The target is a YdhG-like domain-containing protein from Lactobacillales, and the sequence used here may be just one domain of it. The binding site combines helix and strand surfaces with several loops, and it mixes aromatic, aliphatic and positively charged side chains.

Target sequence: MEMIKITDYLAQVAPEHQALMEELYHYLQSLMPVGVTETISYQMPAFYLGKPVVYFAAAKKHWGLYPTPGPIAHFAEELAKYPTSKGAIRFSYTEPLPKELLAKIVSYRLTEIKAAN

The binder is a nanobody of 123 residues, numbered sequentially along the chain rather than by an antibody scheme.

Starting binder sequence: QVQLQESGGGLVQAGDSLRLSCAASGRTGIIYTMGWFRQAPGKEREFVAASGMDTSYADSVKGRFTISRNNAKNTVYLQMNSLKPEDTAVYYCVASSDPGFDDQVRESDFDYWGQGTQVTVSS

This is the structural model for those sequences.
Amino acid sequence: MEMIKITDYLAQVAPEHQALMEELYHYLQSLMPVGVTETISYQMPAFYLGKPVVYFAAAKKHWGLYPTPGPIAHFAEELAKYPTSKGAIRFSYTEPLPKELLAKIVSYRLTEIKAAN
Amino acid sequence: QVQLQESGGGLVQAGDSLRLSCAASGRTGIIYTMGWFRQAPGKEREFVAASGMDTSYADSVKGRFTISRNNAKNTVYLQMNSLKPEDTAVYYCVASSDPGFDDQVRESDFDYWGQGTQVTVSS
Repeated sequence: MEMIKITDYLAQVAPEHQALMEELYHYLQSLMPVGVTETISYQMPAFYLGKPVVYFAAAKKHWGLYPTPGPIAHFAEELAKYPTSKGAIRFSYTEPLPKELLAKIVSYRLTEIKAAN
Repeated sequence: QVQLQESGGGLVQAGDSLRLSCAASGRTGIIYTMGWFRQAPGKEREFVAASGMDTSYADSVKGRFTISRNNAKNTVYLQMNSLKPEDTAVYYCVASSDPGFDDQVRESDFDYWGQGTQVTVSS
């Protein structure tokens, strides 16, 4: 299936993870201001406001948030309990979405994008 | 459950070019990162190139090799120009179901490995 919309991507997610990834998509969507666009980039769902806000992906054994390096560095202490790299945060499929943390990360990234304009 | 099939290897002379291809098939799921490792006779496998969110090359091939992808076909390519005898190796296609963001590319980052295709560069 050609993945043009985030809903196309979600249809390709393993069935056992679809419900959580749909919840994630809708929650992230609810955090976005007017002007944010949705696309598939690097085969991942992506939110853009002229620049990438965040990507997310369903990997085989975890899901991931890809908010660019700035937010990861900024929230390093709060992220200490998650596997992280410079540009990625890994989350367990067996835990509820960490909605407060996700909101903080997205809000911080949006502030970065607006400041860079 | 994912199968990687390399093609395009062969015997060439120093200075020649080759293009390797690798297609993923089977129950692939989403393959975010594809790339290449190589193993010369008597040496350990080494990273060559990977394409995911970022594109990475080993220092020994920068400027001579170019990685590219056709995501619709789950296919990765390696264009190898200005080949040297030191490039002689079995070239392994690799793939990952994780987009990956580590600055270092390791063998353990890849879930799937092809059987390899021989590239021989004679002087």

Every structure and outcome that follows is computed, and no affinity has been measured.

At the start, the binder's CDR1 lies against target Tyr9, Gln43 and Met44, its CDR2 against target Tyr42, Met44 and Tyr55, and its CDR3 against target His62, Tyr66 and Arg90, among others. Each round makes substitutions in the working design, meaning the best design so far, and is judged against it.

The first round changes glycine 52 to isoleucine in CDR2, and aspartate 98 to histidine and phenylalanine 101 to tyrosine in CDR3. Together these should make binding much weaker, by prediction. Before the change, binder Asp98 hydrogen-bonds to target His62 and forms a salt bridge with target Arg90, while binder Gly52 and Phe101 only graze target Tyr42 and Ser85, respectively. The variant cannot be placed reliably on the target, so no single substitution can be blamed. We keep the starting design.

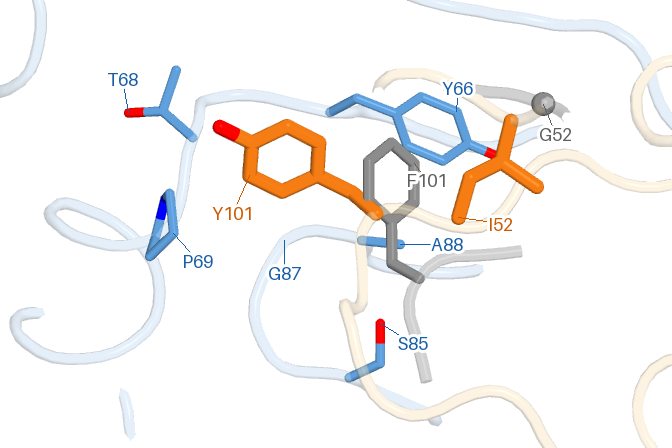
Phenylalanine 101 to tyrosine and glycine 52 to isoleucine, with target Tyr66, Pro69, Ser85 and Gly87; old side chains are gray, new ones orange and target residues blue. These views use one predicted model apiece and draw its polar contacts as dashes; some don't hold up in repeat predictions, and the text doesn't count them.

Round two takes phenylalanine 101 to tyrosine alone. What this does is boost predicted binding. Where the phenylalanine just brushed target Ser85, the tyrosine makes a backbone hydrogen bond with it and rests against target Lys86 and Gly87. Binder Tyr32 also gains contact with target Ala58. A ring with a polar tip plausibly suits this exposed loop, and the first round's trouble probably came from its other substitutions. Tyr101 joins the working design.

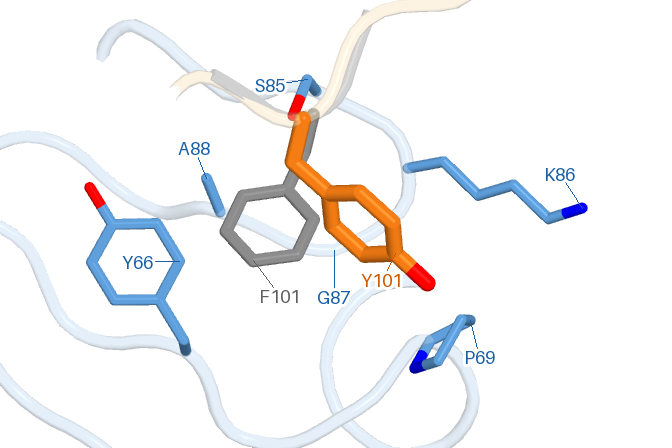
Phenylalanine 101 to tyrosine, with target Ser85, Lys86 and Gly87.

Next come methionine 53 to isoleucine in CDR2, with serine 97 to phenylalanine and glycine 100 to asparagine in CDR3. This variant is predicted to perform far worse than the working design. The long, flexible methionine reaches target Tyr42, Met44, Tyr55 and Tyr66, whereas the shorter isoleucine keeps only Tyr42 and Met44. Binder Phe97 still touches target Lys60 but lacks the serine's hydroxyl for bonding to its backbone. Binder Asn100 finds no steady partner, and Tyr101 loses target Ser85 and Lys86. Any of these could contribute, and none of the substitutions is kept.

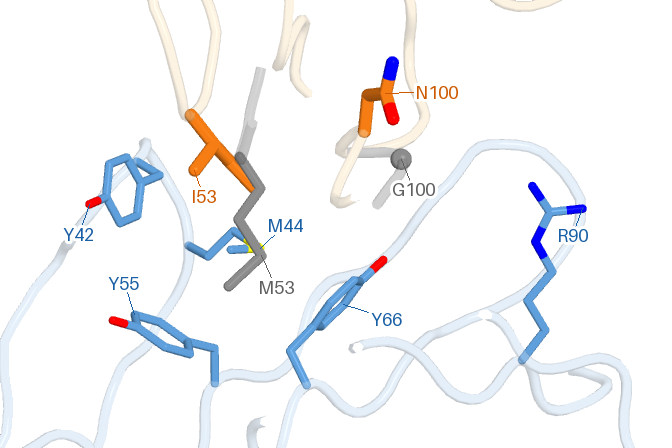
Methionine 53 to isoleucine and glycine 100 to asparagine, with target Tyr42, Met44, Tyr55, Tyr66 and Arg90.

As for isoleucine 30 to valine and tyrosine 32 to phenylalanine in CDR1, combined with tyrosine 101 to methionine, the binder is expected to end up binding much worse. No dependable model of the complex emerges. In the working design, binder Ile30 leans on target Tyr9. Binder Tyr32 nestles among target Tyr9, Gln43, Met44, Ala57 and Ala58, hydrogen-bonding to Tyr9 and the Ala58 backbone. Phenylalanine has no hydroxyl for such bonds, but that is only one candidate cause. The set is dropped.

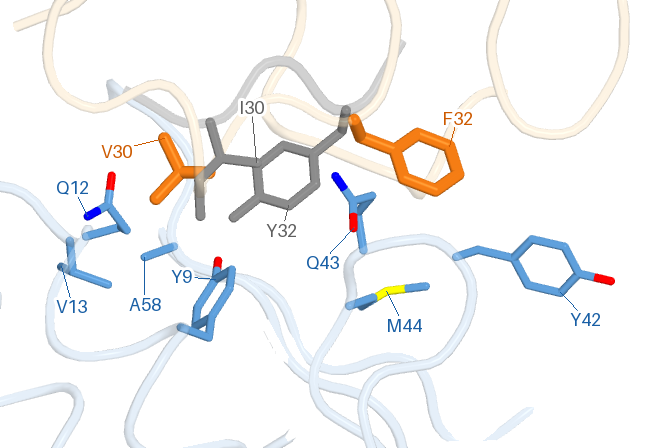
Tyrosine 32 to phenylalanine and isoleucine 30 to valine, with target Tyr9, Gln43, Met44 and Ala58.

Round five changes serine 97 to arginine, glycine 100 to alanine and aspartate 102 to arginine, all in CDR3. According to the prediction, this variant binds far worse than the working design. Binder Arg97 gives up the serine's hydrogen bond and only skims target Ala59 and Lys60, Ala100 makes no lasting contact, and Arg102 sits near the like charge of target Lys86. Binder Asp98 also loses its bonds to target His62 and Arg90. Positive charge probably suits this lysine-bearing surface poorly. The working design stands.

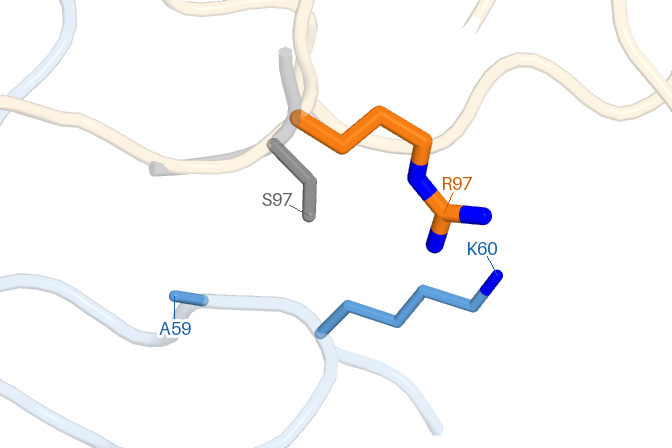
Serine 97 to arginine, with target Ala59 and Lys60.

For isoleucine 30 to histidine alone, the computed call is much worse. The isoleucine lies against target Tyr9, while the histidine variant has no trustworthy placement. A flat, polar ring may be a poor replacement for a branched hydrocarbon against this helix. Ile30 stays.

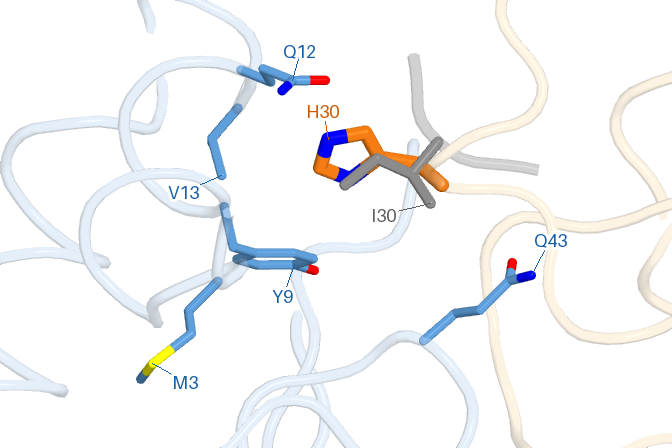
Isoleucine 30 to histidine, with target Tyr9, Gln12, Val13 and Gln43.

Changing proline 99 to tryptophan in CDR3 should make binding weaker, in the model. The proline fits against target Met44, Ala57 and Tyr66, and the tryptophan, despite its size, loses Ala57. Binder Ile31 and Tyr101 also lose their backbone hydrogen bonds with target Gln43 and Ser85. We can infer that a compact, rigid residue seats the loop better than a bulky one. Pro99 is retained.

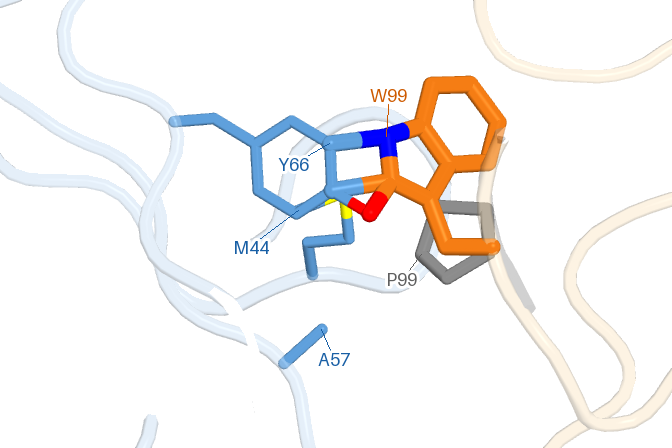
Proline 99 to tryptophan, with target Met44, Ala57 and Tyr66.

Round eight brings tyrosine 32 to asparagine, serine 97 to aspartate and tyrosine 101 to glutamate. Their predicted effect is to reduce binding sharply. Binder Asn32 hydrogen-bonds to the backbone of target Tyr42 and Gln43 but loses all the ring's packing. Binder Asp97 and Glu101 preserve hydrogen bonds with target Lys60 and Ser85, yet Glu101 no longer covers target Lys86 and Gly87. Binder Ile30 and Ile31 lose their contacts too. Hydrogen bonds alone apparently cannot replace buried aromatic surface, and we discard the variant.

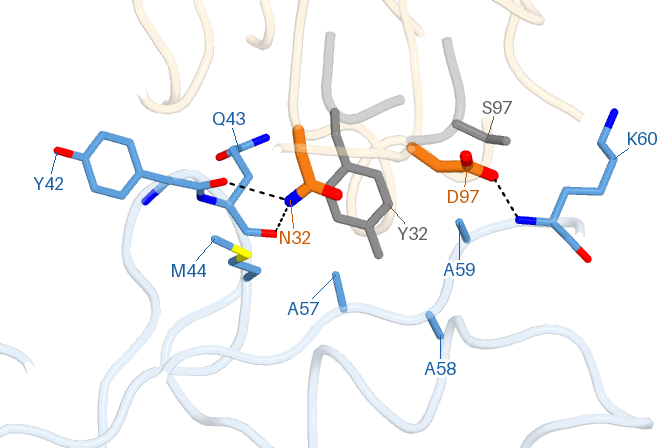
Tyrosine 32 to asparagine and serine 97 to aspartate, with target Tyr42, Gln43, Met44, Ala59 and Lys60.

With isoleucine 31 to tyrosine in CDR1, the binder is predicted to perform far worse than the working design. Binder Ile31 contributes only a backbone hydrogen bond with target Gln43, so the contacts do not explain why the variant fails to dock convincingly. The larger ring might disturb the loop's shape. Ile31 remains.

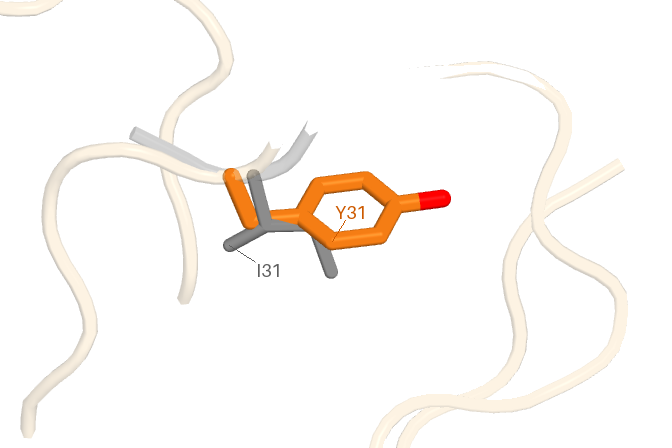
Isoleucine 31 to tyrosine, with no target residue close enough to draw.

As for threonine 28 to tyrosine and glycine 29 to proline in CDR1, with serine 96 to alanine in CDR3, the binder is expected to end up binding better. None of the old residues holds a steady target contact. Now binder Tyr28 spreads over target Gln12, Val13, Ala14 and Pro15, and binder Pro29 meets target Lys60, while Ala96 stays out of contact. Binder Ile30 gains target Val13 and Gly100 gains a backbone hydrogen bond with target Arg90, though Tyr101 slips off target Lys86. The wider CDR1 footprint is a likely explanation, but the gain belongs to the set. All three enter the working design.

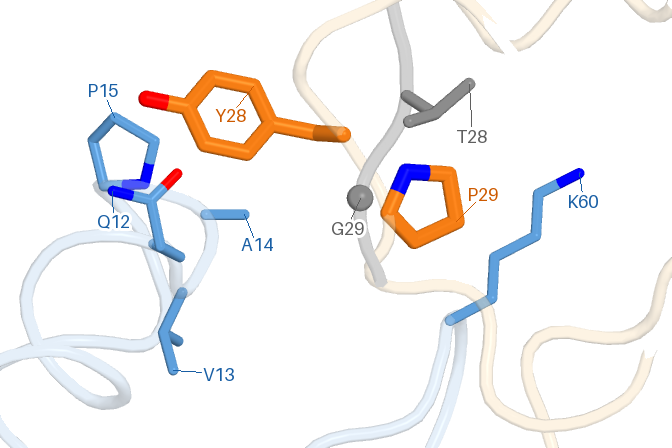
Threonine 28 to tyrosine and glycine 29 to proline, with target Gln12, Val13, Ala14, Pro15 and Lys60.

According to the prediction, serine 56 to asparagine in CDR2 gives a variant that binds about the same as the working design. Neither side chain engages the target, so a mild polar exchange has little to alter. We stay with serine.

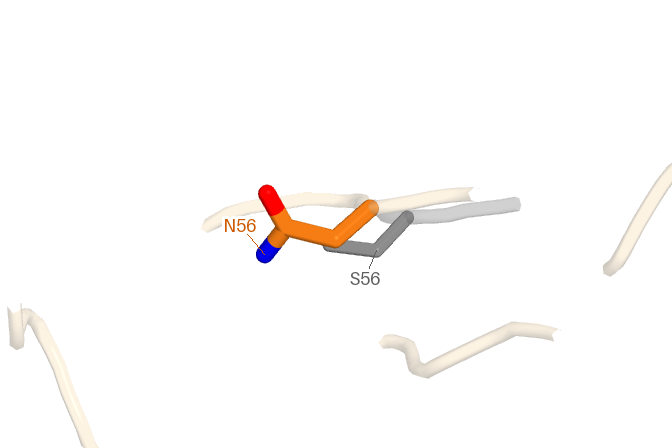
Serine 56 to asparagine, with no target residue close enough to draw.

Round twelve reverses three earlier substitutions: tyrosine 28 to threonine, alanine 96 to serine and tyrosine 101 to phenylalanine. The predicted call is far worse. Binder Thr28 only grazes target Gln12, and Ser96 touches nothing steadily. Binder Tyr101, which now lies on target Pro69 and Gly87, gives way to a phenylalanine that hardly reaches target Arg90. Binder Pro29, Ile30 and Ile31 lose contacts as well. Both ends of the interface appear to loosen, and the reversals are rejected.

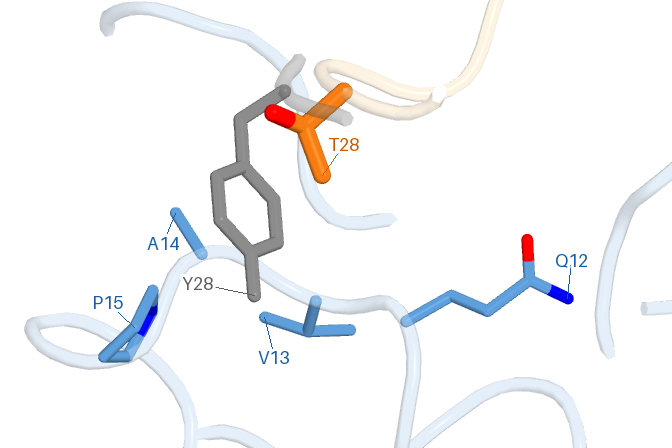
Tyrosine 28 to threonine, with target Gln12, Val13, Ala14 and Pro15.

Introducing isoleucine 31 to leucine, serine 97 to histidine and aspartate 102 to tyrosine should make binding much weaker, by computation. Binder Leu31 keeps the backbone bond with target Gln43, but His97 loses target Lys60 and Tyr102 finds no partner. New contacts appear with target Gln43, Tyr66 and Lys86, while binder Tyr28 and Ile30 lose target Gln12, Pro15 and Val13. Every replacement of Ser97 has come in a poorly performing group, which is suggestive but does not isolate it. Nothing is carried forward.

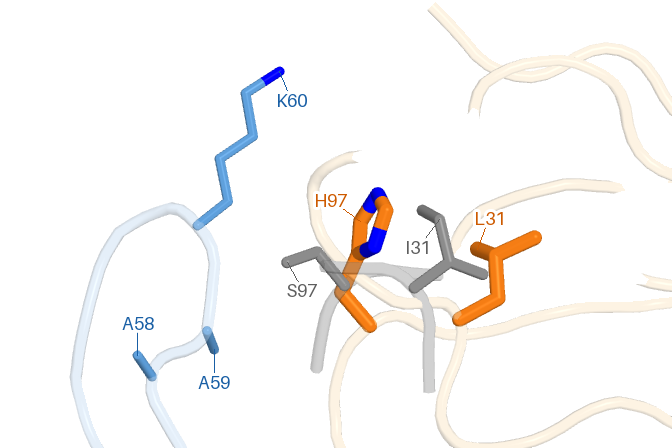
Serine 97 to histidine and isoleucine 31 to leucine, with target Ala58, Ala59 and Lys60.

Round fourteen changes threonine 33 to alanine in CDR1, aspartate 54 to histidine in CDR2 and aspartate 103 to proline in CDR3. What these do is improve predicted binding. None of these positions steadily touches the target before or after, so the effect is presumably indirect, perhaps through loop shape. Binder Asp98 gains target Ala59, Tyr101 regains target Lys86, and Tyr112 hydrogen-bonds to target Lys60. Binder Ile31 loses its bond with target Gln43, and Ser97 now holds target Lys60 backbone to backbone rather than through its side chain. This becomes the working design.

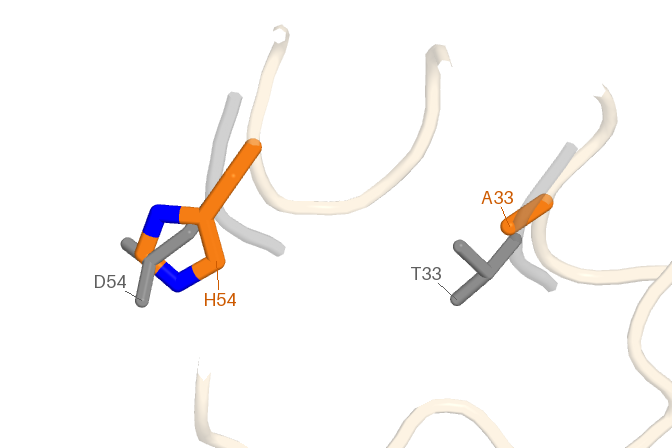
Threonine 33 to alanine and aspartate 54 to histidine, with no target residue close enough to draw.

The tyrosine 32 to histidine variant is predicted to perform worse than the working design. Histidine keeps the hydrogen bond to target Tyr9 and still touches Tyr9 and Gln43, but loses target Met44, Ala57 and Ala58. Binder Arg69 and Ser97 pick up contacts, while Asp98 and Tyr112 lose some. This isolated substitution suggests that the site needs tyrosine's full reach, so Tyr32 stays.

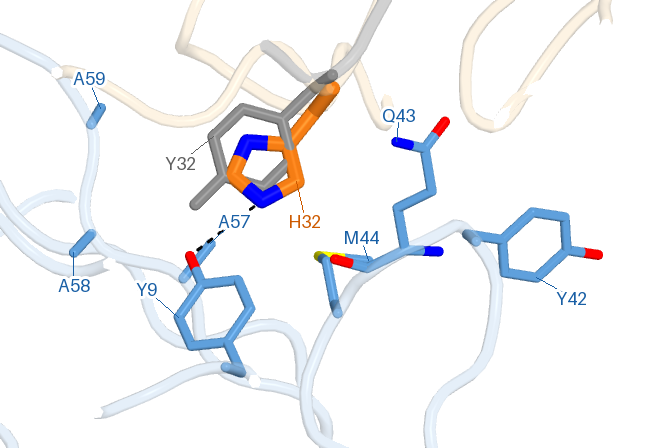
Tyrosine 32 to histidine, with target Tyr9, Gln43, Met44, Ala57 and Ala58.

As for tyrosine 28 to threonine, histidine 54 to lysine and phenylalanine 110 to tyrosine in CDR3, the binder is expected to end up binding worse. Binder positions 54 and 110 remain out of contact, while Thr28 only brushes target Gln12 and Ala14. Binder Pro29 and Tyr112 both lose target Lys60, although Tyr101 gains target Pro69. As in round twelve, removing the ring at 28 is a plausible but unisolated cause. The working design is unchanged.

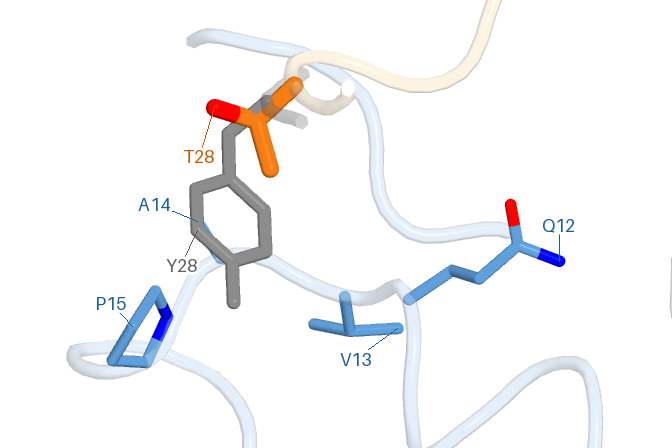
Tyrosine 28 to threonine, with target Gln12, Val13, Ala14 and Pro15.

According to the prediction, tyrosine 112 to histidine in CDR3 makes little difference to binding. The hydrogen bond to target Lys60 fades to a glancing contact. Bonds to a flexible surface lysine compete with water and are often worth little, which may be the case here. We keep Tyr112.

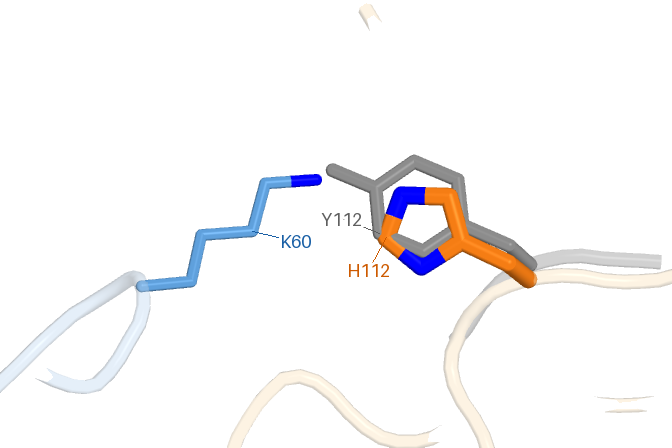
Tyrosine 112 to histidine, with target Lys60.

For aspartate 98 to threonine, the computed call is about the same. Threonine still lies against target Ala59 and His62 but cannot form the salt bridge with target Arg90. Binder Tyr101 gains target Pro69, and Ser97 loses its backbone bond with target Lys60. The salt bridge thus looks dispensable when a small residue preserves the packing. Asp98 is kept.

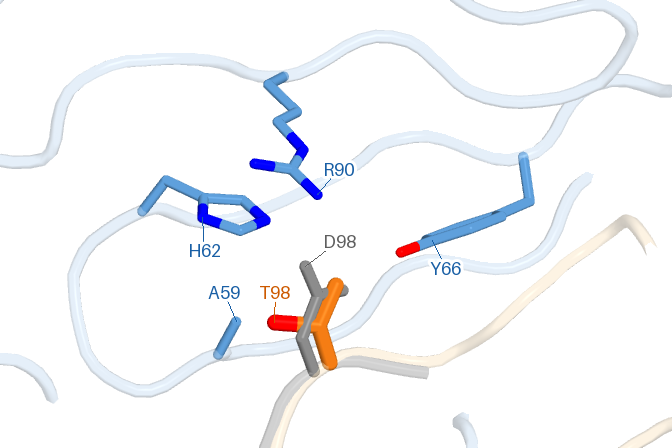
Aspartate 98 to threonine, with target Ala59, His62, Tyr66 and Arg90.

Making tyrosine 32 to glutamate, tyrosine 101 to histidine and tyrosine 112 to aspartate together should leave predicted binding far weaker. The variant has no reliable bound arrangement. It removes the binder's rings from the target's Tyr9 and Met44 pocket and from beside Lys60, and shrinks the one on Lys86 and Gly87. Burying a charge at binder position 32 is probably costly, though the shares cannot be separated. The variant is discarded.

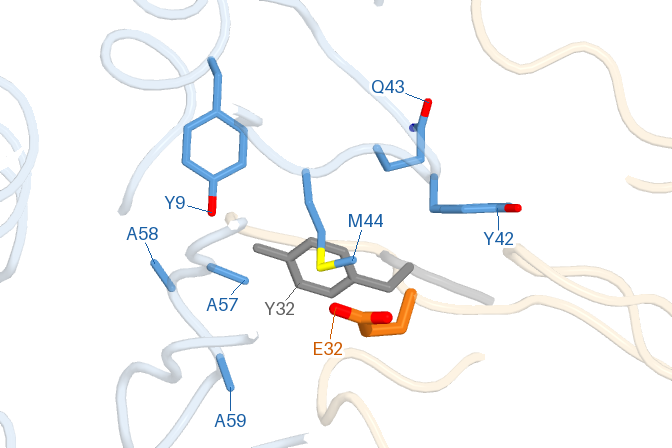
Tyrosine 32 to glutamate, laid onto the earlier design's pose, with target Tyr9, Gln43, Met44, Ala57 and Ala58.

The best design overall is the one from round fourteen, which has a confidently modelled interface and is predicted to bind far better than the start. It carries Tyr28, Pro29, Ala33, His54, Ala96, Tyr101 and Pro103.

Final binder sequence: QVQLQESGGGLVQAGDSLRLSCAASGRYPIIYAMGWFRQAPGKEREFVAASGMHTSYADSVKGRFTISRNNAKNTVYLQMNSLKPEDTAVYYCVAASDPGYDPQVRESDFDYWGQGTQVTVSS

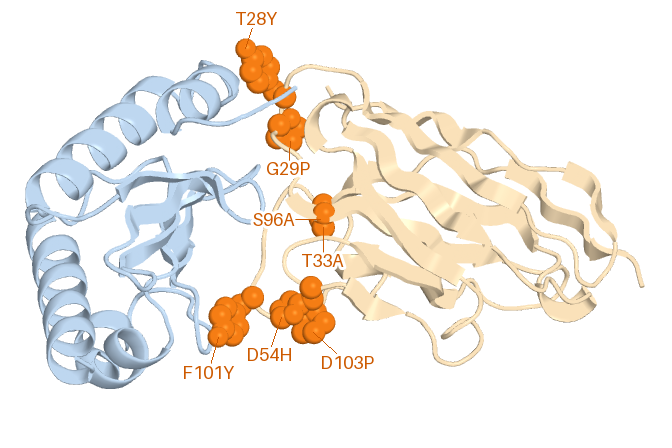
The whole final complex, with the target pale blue, the binder pale orange and side chains that differ from the start as orange spheres.

For this target, the predictions favor a tyrosine at binder position 32 that both packs and hydrogen-bonds between target Tyr9 and Ala58, and another at 101 against the target's Ser85 to Gly87 loop. They favor aliphatic Ile30 on target Tyr9 and Val13, isoleucine over tyrosine at 31, and compact Pro99 against target Met44, Ala57 and Tyr66. With evidence only from grouped substitutions, they also favor an aromatic at 28 over target Gln12 to Pro15, proline at 29, a flexible methionine at 53 and a small serine at 97. The salt bridge from binder 98 and the hydrogen bond from 112 each appear optional. What they suggest avoiding is a shorter or charged residue at 32, histidine at 30, bulk at 31 or 99, and probably positive charge facing target Lys60 and Lys86.